# Design review: a nanobody against a gamma-butyrobetaine hydroxylase-like domain

The target is a gamma-butyrobetaine hydroxylase-like N-terminal domain-containing protein from Burkholderiaceae, and the sequence here may be a single domain of it. The site consists mainly of two stretches of strand, with neighbouring loop and helix residues.

Target sequence: MNAPEHVTIHAATERLSLTWRDGQTQWIDNATLRERCPCSTCRRLTHSGKAARIEPHLAIVDMQPMGYGVQIAFSDGHAQGIYPWDYLAGIA

Starting binder, a 116-residue nanobody (VHH): QLQLVESGGGLVQAGGSMRLSCAASGTPDIRMMGWHRQAPGKQRELVAKIAMGLSIQDDSVKGRFTISRDNTKNTVYLQMNSLKVEDTAVYYCAAVLPENLGFRYWGQGTQVTVSS

Predicted structure:
Amino acid sequence: MNAPEHVTIHAATERLSLTWRDGQTQWIDNATLRERCPCSTCRRLTHSGKAARIEPHLAIVDMQPMGYGVQIAFSDGHAQGIYPWDYLAGIA
Amino acid sequence: QLQLVESGGGLVQAGGSMRLSCAASGTPDIRMMGWHRQAPGKQRELVAKIAMGLSIQDDSVKGRFTISRDNTKNTVYLQMNSLKVEDTAVYYCAAVLPENLGFRYWGQGTQVTVSS
């Protein structure tokens, strides 16, 4: 999956938008990104049947693109998640 | 050793335009370059950054600021249009090397002052 052309952090509405190279814009809530974090710790919690507790007003504080995806740092201190672009594209 | 040299700041009237530049020297392999800003009494915040043709930006500057990069010169530019008083801040160039994905190098900062 190719990287999007633009990524925009929407702090006031607590969402991320991705403008894909085909012109489509995808919107993902910050809470959804945090819930769906693919890091090993979060995957282990999901497999054990525990829902991650999502802080109110969760913010994205940093993003670091990595070619195949992006590392997202959240205001709760969690930054272990690297989200491949095809993984992000599959989030509704 | 990586060095970041910022230029282009100064005083501008609200509604005006300004272009910031940041040239990197010391290594040809810089993964990401971008800009953060810090207004008085506030935390440093992301403005925009660019890597491998992807731009990441804050919504507050969308449509007004454009980031671009010249890879042949390892130089990043921030074109700022329709400037507002709330854009007044020290603007810092930032760079990330491939081997230091969690570590960011900073420039000394350049003051941008937007007067009403």

Numbering is sequential along each chain and follows no antibody scheme. On the target, the strands span E5 to H10 and V61 to P65, with P4, R21 and M66 in loops and W85 in a helix. All structures and outcomes below come from computational prediction, and none has been tested by experiment. Mutations are always in the binder, and each variant is built on and compared with the running best, initially the starting design.

## The CDR loops around target P65

R31N + L54K + S55G + R104Y is predicted to weaken binding greatly. In the starting binder, R31 in CDR1 hydrogen-bonds to the backbone of target P65, and R104 in CDR3 forms a salt bridge with target D62. In CDR2, L54 rests against target P4, H6, P65 and W85, while S55 pairs its backbone with target E5 and V7. The variant cannot be placed reliably on the target. A charge in a largely nonpolar patch, a more flexible strand and a lost salt bridge could each contribute.

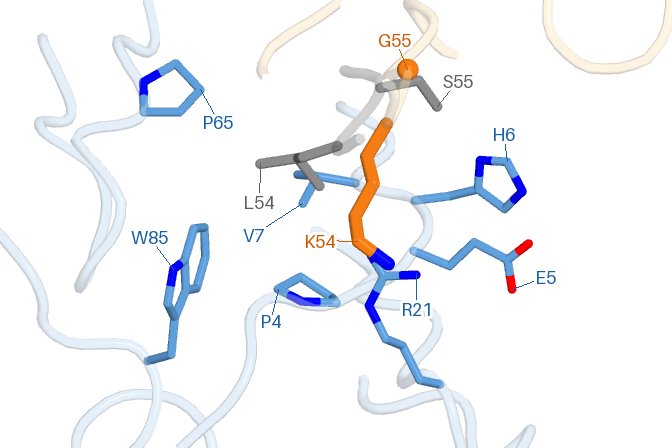
L54K and S55G laid onto the earlier design's pose, with old side chains in gray, new ones in orange and target residues, including P4, H6, P65 and W85, in blue. Dashes in these pictures mark polar contacts in a single prediction; some don't hold up in repeat predictions, and the text doesn't count them.

With R31E + M52L + L54Y + G102A, computed binding goes down. Beyond the contacts of binder R31 and L54, this alters M52 in CDR2, which lies against target G67, and G102 in CDR3, which has no steady partner. The new pose is uncertain, so the charge reversal at position 31 and the bulkier ring at 54 are only candidate causes.

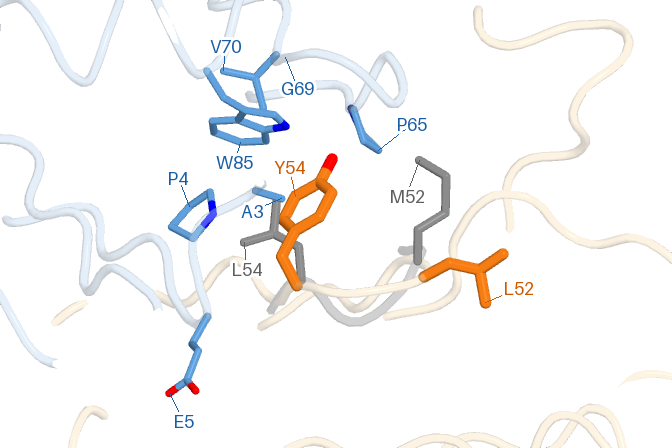
L54Y and M52L, with target residues including P4, P65, V70 and W85.

S55V + I56L + L101Y + G102S ranks about level with the running best and is not kept. Binder V55 retains the backbone pairing and trades serine's hydrogen bond to target H6 for packing. Binder L56 covers target V7, M63 and P65 as isoleucine does. In CDR3, Y101 takes over leucine's contact with target M66, and S102 stays free. Much the same surface is covered, although opposing effects could be cancelling.

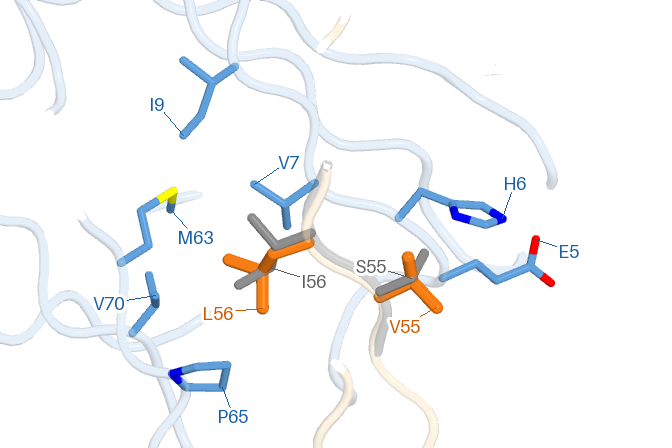
I56L and S55V, with target residues including H6, V7, M63 and P65.

R31L leaves predicted affinity essentially unchanged. The arginine's hydrogen bond to the backbone of target P65 gives way to a glancing leucine contact with the same residue. That bond appears to be worth little, perhaps because water can satisfy an exposed backbone group equally well.

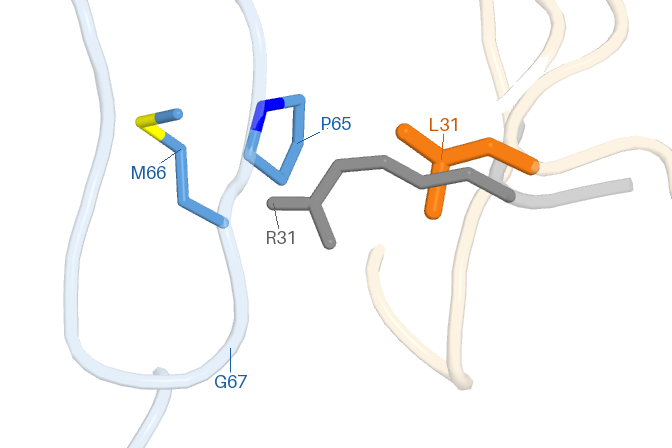
R31L beside target P65, M66 and G67.

I56W + V96I + G102K + R104N is far inferior by the score. Binder I56 originally sits against target V7, M63 and P65, whereas V96 in CDR3 only grazes target Q64. No dependable pose emerges for the variant. Tryptophan may be too large for a space that accepts isoleucine or leucine, but asparagine also cannot maintain the salt bridge to target D62, and the effects cannot be separated.

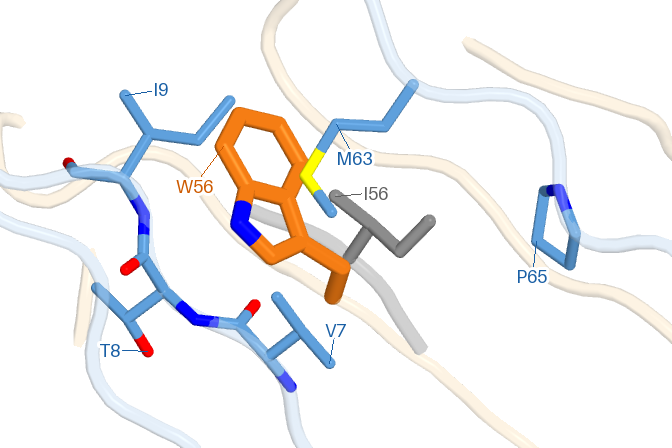
I56W laid onto the earlier design's pose, with target V7, T8, I9, M63 and P65.

For M52S + G53M + I56Q + R104Q, predicted affinity falls sharply. Polar side chains replace those that meet target G67 and the V7, M63 and P65 patch, and the charge facing target D62 disappears. Binder G53, which just brushes target E5 and R21, also gains a long side chain. Lost nonpolar packing and crowding are both plausible, but the modelled complex is too uncertain to confirm either.

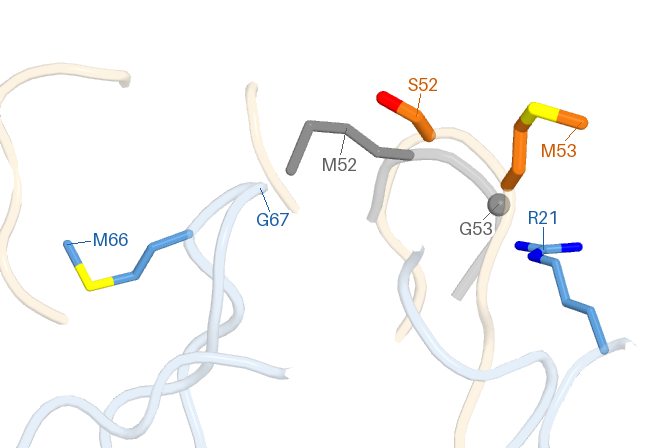
M52S and G53M laid onto the earlier design's pose, near target R21, M66 and G67.

G102E ranks lower than the running best. The glycine has no persistent target contact and the variant has no trustworthy pose, so contacts do not explain the result. One possibility is that an acidic side chain is unwelcome in a part of CDR3 that approaches the acidic target D62.

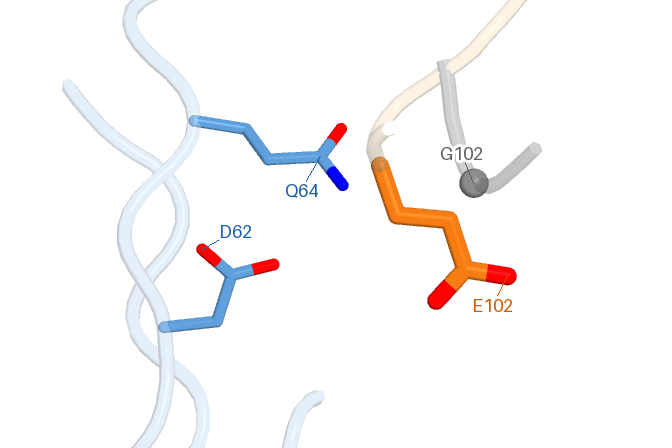
G102E laid onto the earlier design's pose, near target D62 and Q64.

R31Y + K49F + I56W + R104V sends computed binding far down. Binder K49 in CDR2 normally forms a salt bridge with target D62, and both touches target M63 and hydrogen-bonds to its backbone. This variant removes the charges of K49 and R104 together and puts aromatic rings at positions 31 and 56, next to target P65. Its placement is unresolved, and no single mutation can be blamed.

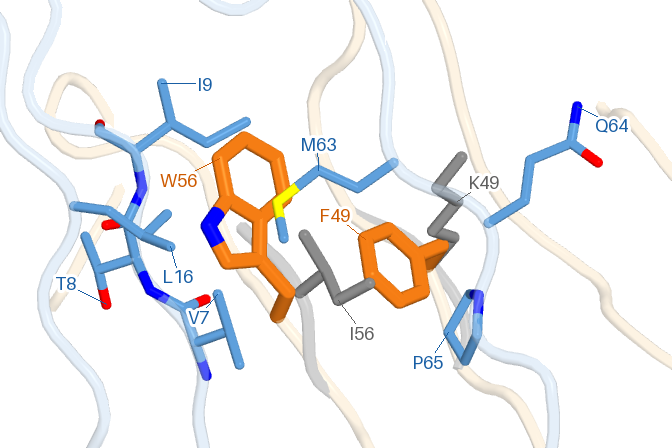
K49F and I56W laid onto the earlier design's pose, with target residues including V7, I9, M63 and P65.

## CDR2 along the target's N-terminal strand

G53N is predicted to weaken binding. The glycine makes only marginal contact with target E5 and R21, and the asparagine variant cannot be positioned with confidence. Glycine fits tight spaces and allows backbone angles that most residues resist, so its value may lie in shaping CDR2 just ahead of the paired strand.

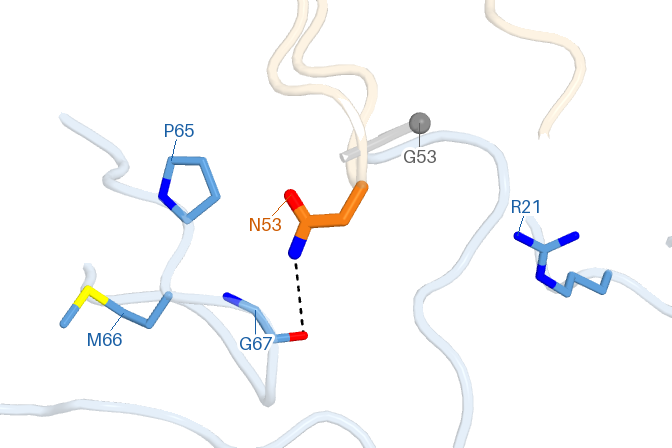
G53N with target R21, P65, M66 and G67.

With L54Y alone, predicted affinity falls. Leucine fits among target P4, H6, P65 and W85, while tyrosine yields no reliable pose. The patch seems to prefer a compact aliphatic group to a longer, rigid ring with a polar tip. This mutation could be enough to explain the decline of the earlier combination containing it, though that does not clear its companions.

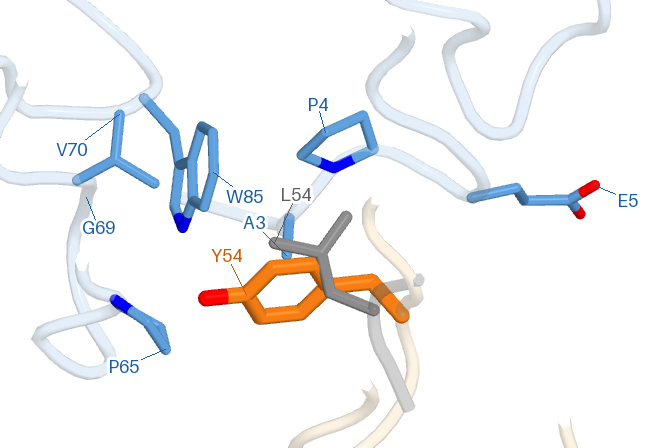
L54Y with target residues including P4, E5, P65 and W85.

With S55I alone, predicted affinity rises sharply, and the variant becomes the running best. The backbone hydrogen bonds to target E5 and V7 remain, while the side chain exchanges a hydrogen bond to target H6 for packing against it. Isoleucine favors strand geometry and offers the histidine ring a sizeable nonpolar surface, which may explain the gain. Valine makes similar contacts without a gain in the earlier combination, so either the extra carbon matters or the accompanying mutations mask a benefit.

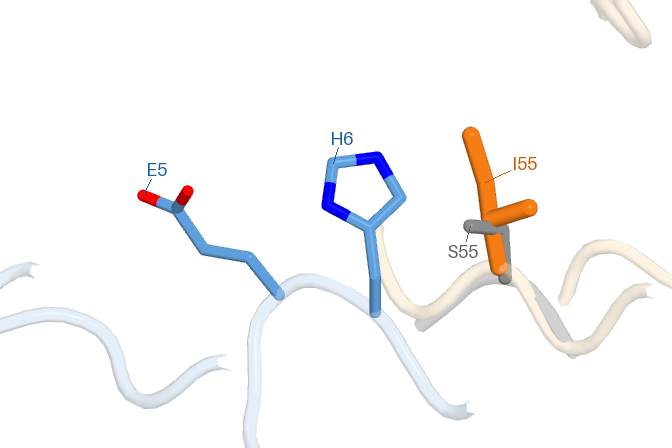
S55I beside target E5 and H6.

## The target surface from D62 to M66

G102H, added to the design carrying S55I, makes no clear difference to computed binding. In this background the glycine lightly touches target Q64, and histidine instead skims target M66 and Q71. Neither engages firmly. Tolerance of histidine suggests that glutamate's penalty has more to do with charge than size, though the backgrounds differ.

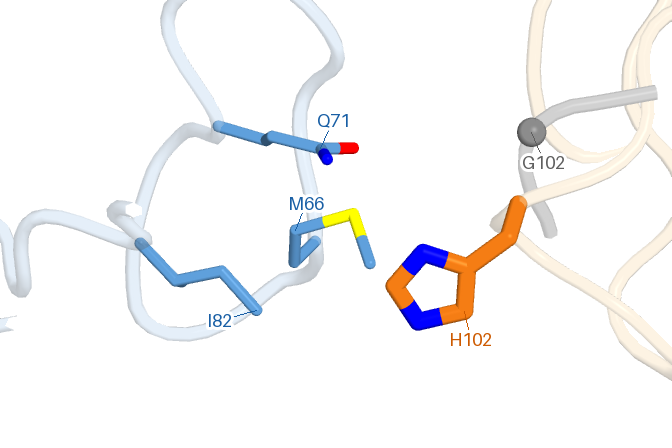
G102H with target M66, Q71 and I82.

K49F ranks about the same as the running best and is not carried forward. The salt bridge to target D62 and the hydrogen bond to the target M63 backbone are lost, and phenylalanine finds no steady contact. However, binder R104 picks up a hydrogen bond to that same backbone. The two basic residues may therefore be partly redundant, a fallback unavailable in the earlier variant that replaces both.

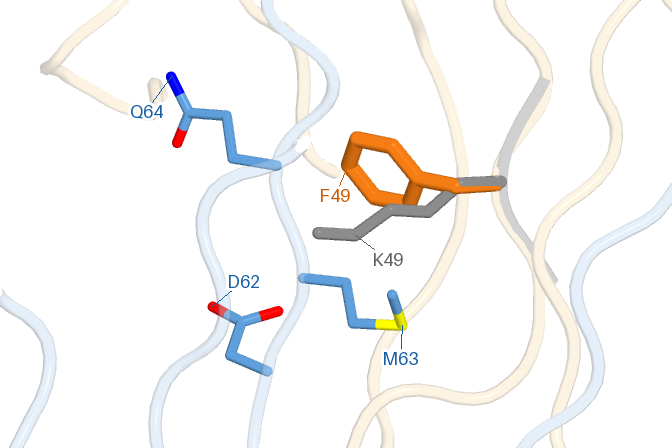
K49F beside target D62, M63 and Q64.

M32V is predicted to strengthen binding greatly and joins S55I in the running best. Methionine and valine at this CDR1 position both lie against target P65, so the direct contact alone does not explain the gain. Elsewhere, the backbone of binder G53 acquires a hydrogen bond to target R21. The shorter, less flexible valine may let the neighbouring loops settle more favorably on the target.

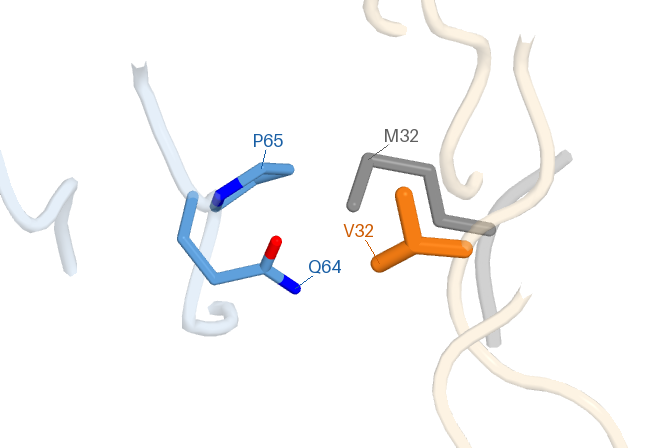
M32V beside target Q64 and P65.

## The strand pairing and the CDR3 edge

P28F + R31A + Q57I + F103K is superior by the score, and all four mutations are carried forward. Binder positions 28 and 31 in CDR1 and 103 in CDR3 have no stable target contact before or after, as R31 has already lost its hydrogen bond in this background. In CDR2, I57 keeps glutamine's backbone pairing with target V7 and I9 and adds packing against target T8. Binder framework residue K62 also gains a hydrogen bond to that threonine. A strand-favoring side chain at 57 is an attractive explanation, but no variant isolates it.

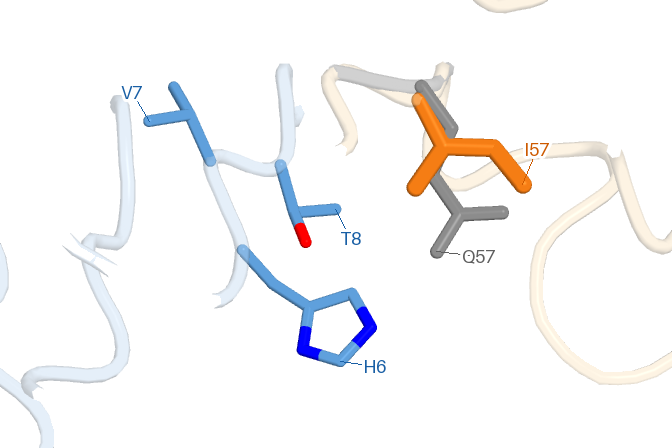
Q57I with target H6, V7 and T8.

Computed binding holds steady with L101V, so leucine stays. Both side chains reach from CDR3 to target M66. Methionine is flexible and may adjust to nonpolar partners of different sizes, which would also fit the contact that tyrosine makes here.

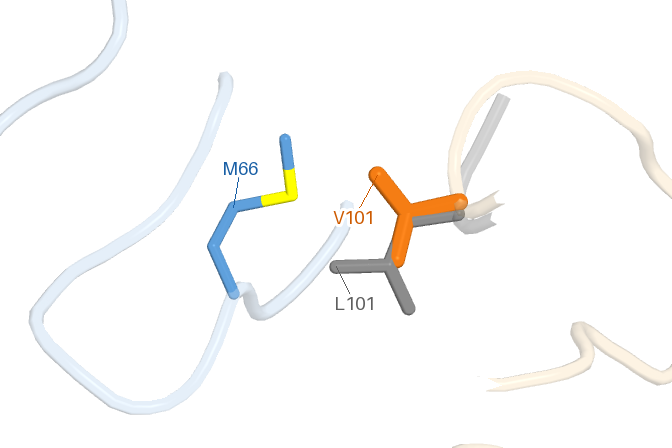
L101V beside target M66.

L54P + I55L + I56L + L101I ranks far lower. In the running best, binder L54 fills the patch around target W85, I55 pairs with the target strand and covers its H6, I56 meets target M63 and P65, and L101 meets target M66. The variant gives no credible pose for comparison. Proline restricts the backbone, and the two leucines remove the beta branching that favors a strand, so CDR2 may lose its pairing geometry. Each mutation's share is unknown.

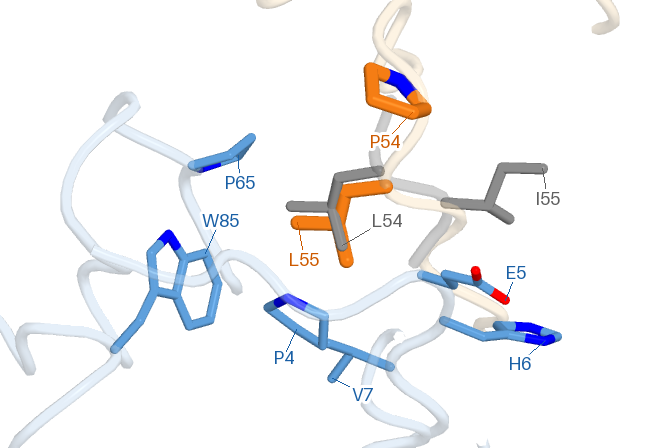
I55L and L54P with target P4, E5, H6, V7, P65 and W85.

D58K leaves predicted affinity about where it is and is not adopted. Aspartate and lysine at this CDR2 position both make only faint contact with target T8 and I9. Indifference to a full charge reversal suggests that this side chain contributes little, even though its neighbours on both sides pair with the target strand.

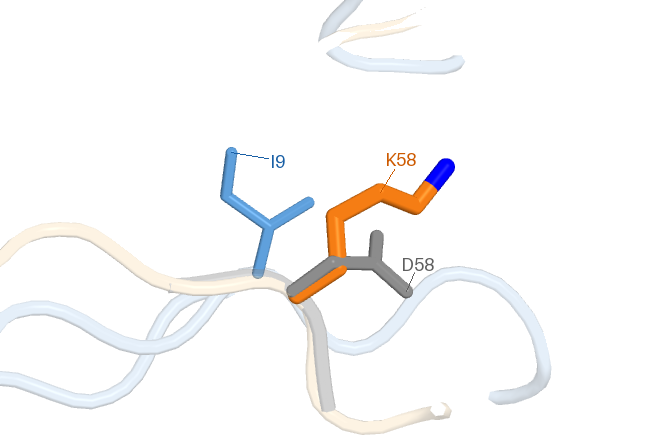
D58K near target I9.

L101I is on a par with the running best by the score, and leucine is retained. Isoleucine preserves the contact with target M66 and also reaches target Q64, without evident benefit. Since this mutation is tolerated alone, the large loss in the combination containing it more likely arises in CDR2.

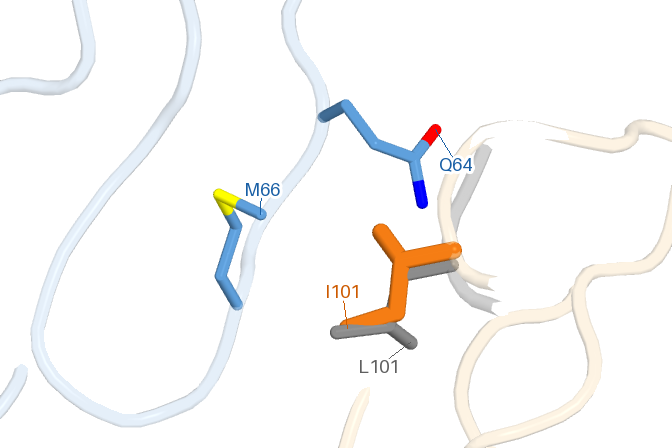
L101I beside target Q64 and M66.

## The whole interface

The best design overall carries P28F + R31A + M32V + S55I + Q57I + F103K. It ranks far higher than the starting design, and its interface is predicted with confidence.

Final sequence: QLQLVESGGGLVQAGGSMRLSCAASGTFDIAVMGWHRQAPGKQRELVAKIAMGLIIIDDSVKGRFTISRDNTKNTVYLQMNSLKVEDTAVYYCAAVLPENLGKRYWGQGTQVTVSS

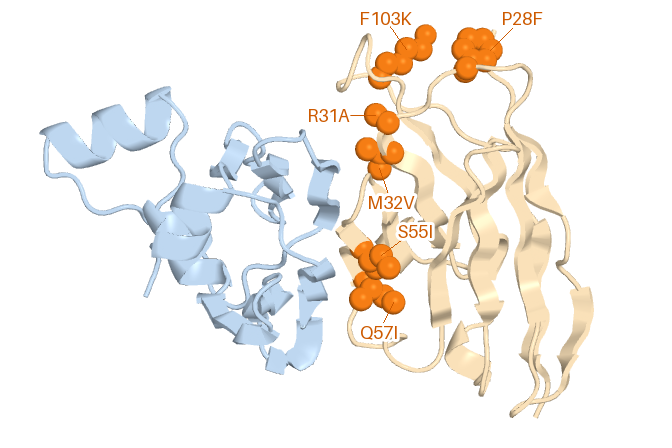
The whole final complex, with the target in pale blue, the binder in pale orange and side chains that differ from the start as orange spheres.

The predictions favor a binder that lays a strand alongside target E5 to I9, with backbone hydrogen bonds from binder positions 55, 57 and 59, and lines it with aliphatic side chains. Binder L54 suits the patch of target P4, H6, P65 and W85, I55 covers target H6, and I56 meets target M63 and P65. Just ahead of them, glycine is preferred at 53. The strongest single-mutation evidence supports isoleucine at 55 and the compact valine at 32, against target P65. Isoleucine at 57 is supported only as part of a group. Binder A51, against target P65, and the framework residues D59 and K62, by target T8, make modelled contacts but are untested.

At the edge, the predictions are more permissive. Binder position 101 accepts leucine, valine or isoleucine against target M66, and positions 31 and 58 tolerate quite different chemistry. A basic residue facing target D62 looks worth keeping: binder K49 can be replaced while R104 remains, whereas every variant lacking R104 ranks far lower, though always with other mutations present.

The predictions disfavor tyrosine at binder position 54, asparagine at 53 and glutamate at 102, each on its own. On the weaker evidence of combinations, they also argue against lysine or proline at 54, glycine or leucine at 55, and tryptophan or glutamine at 56.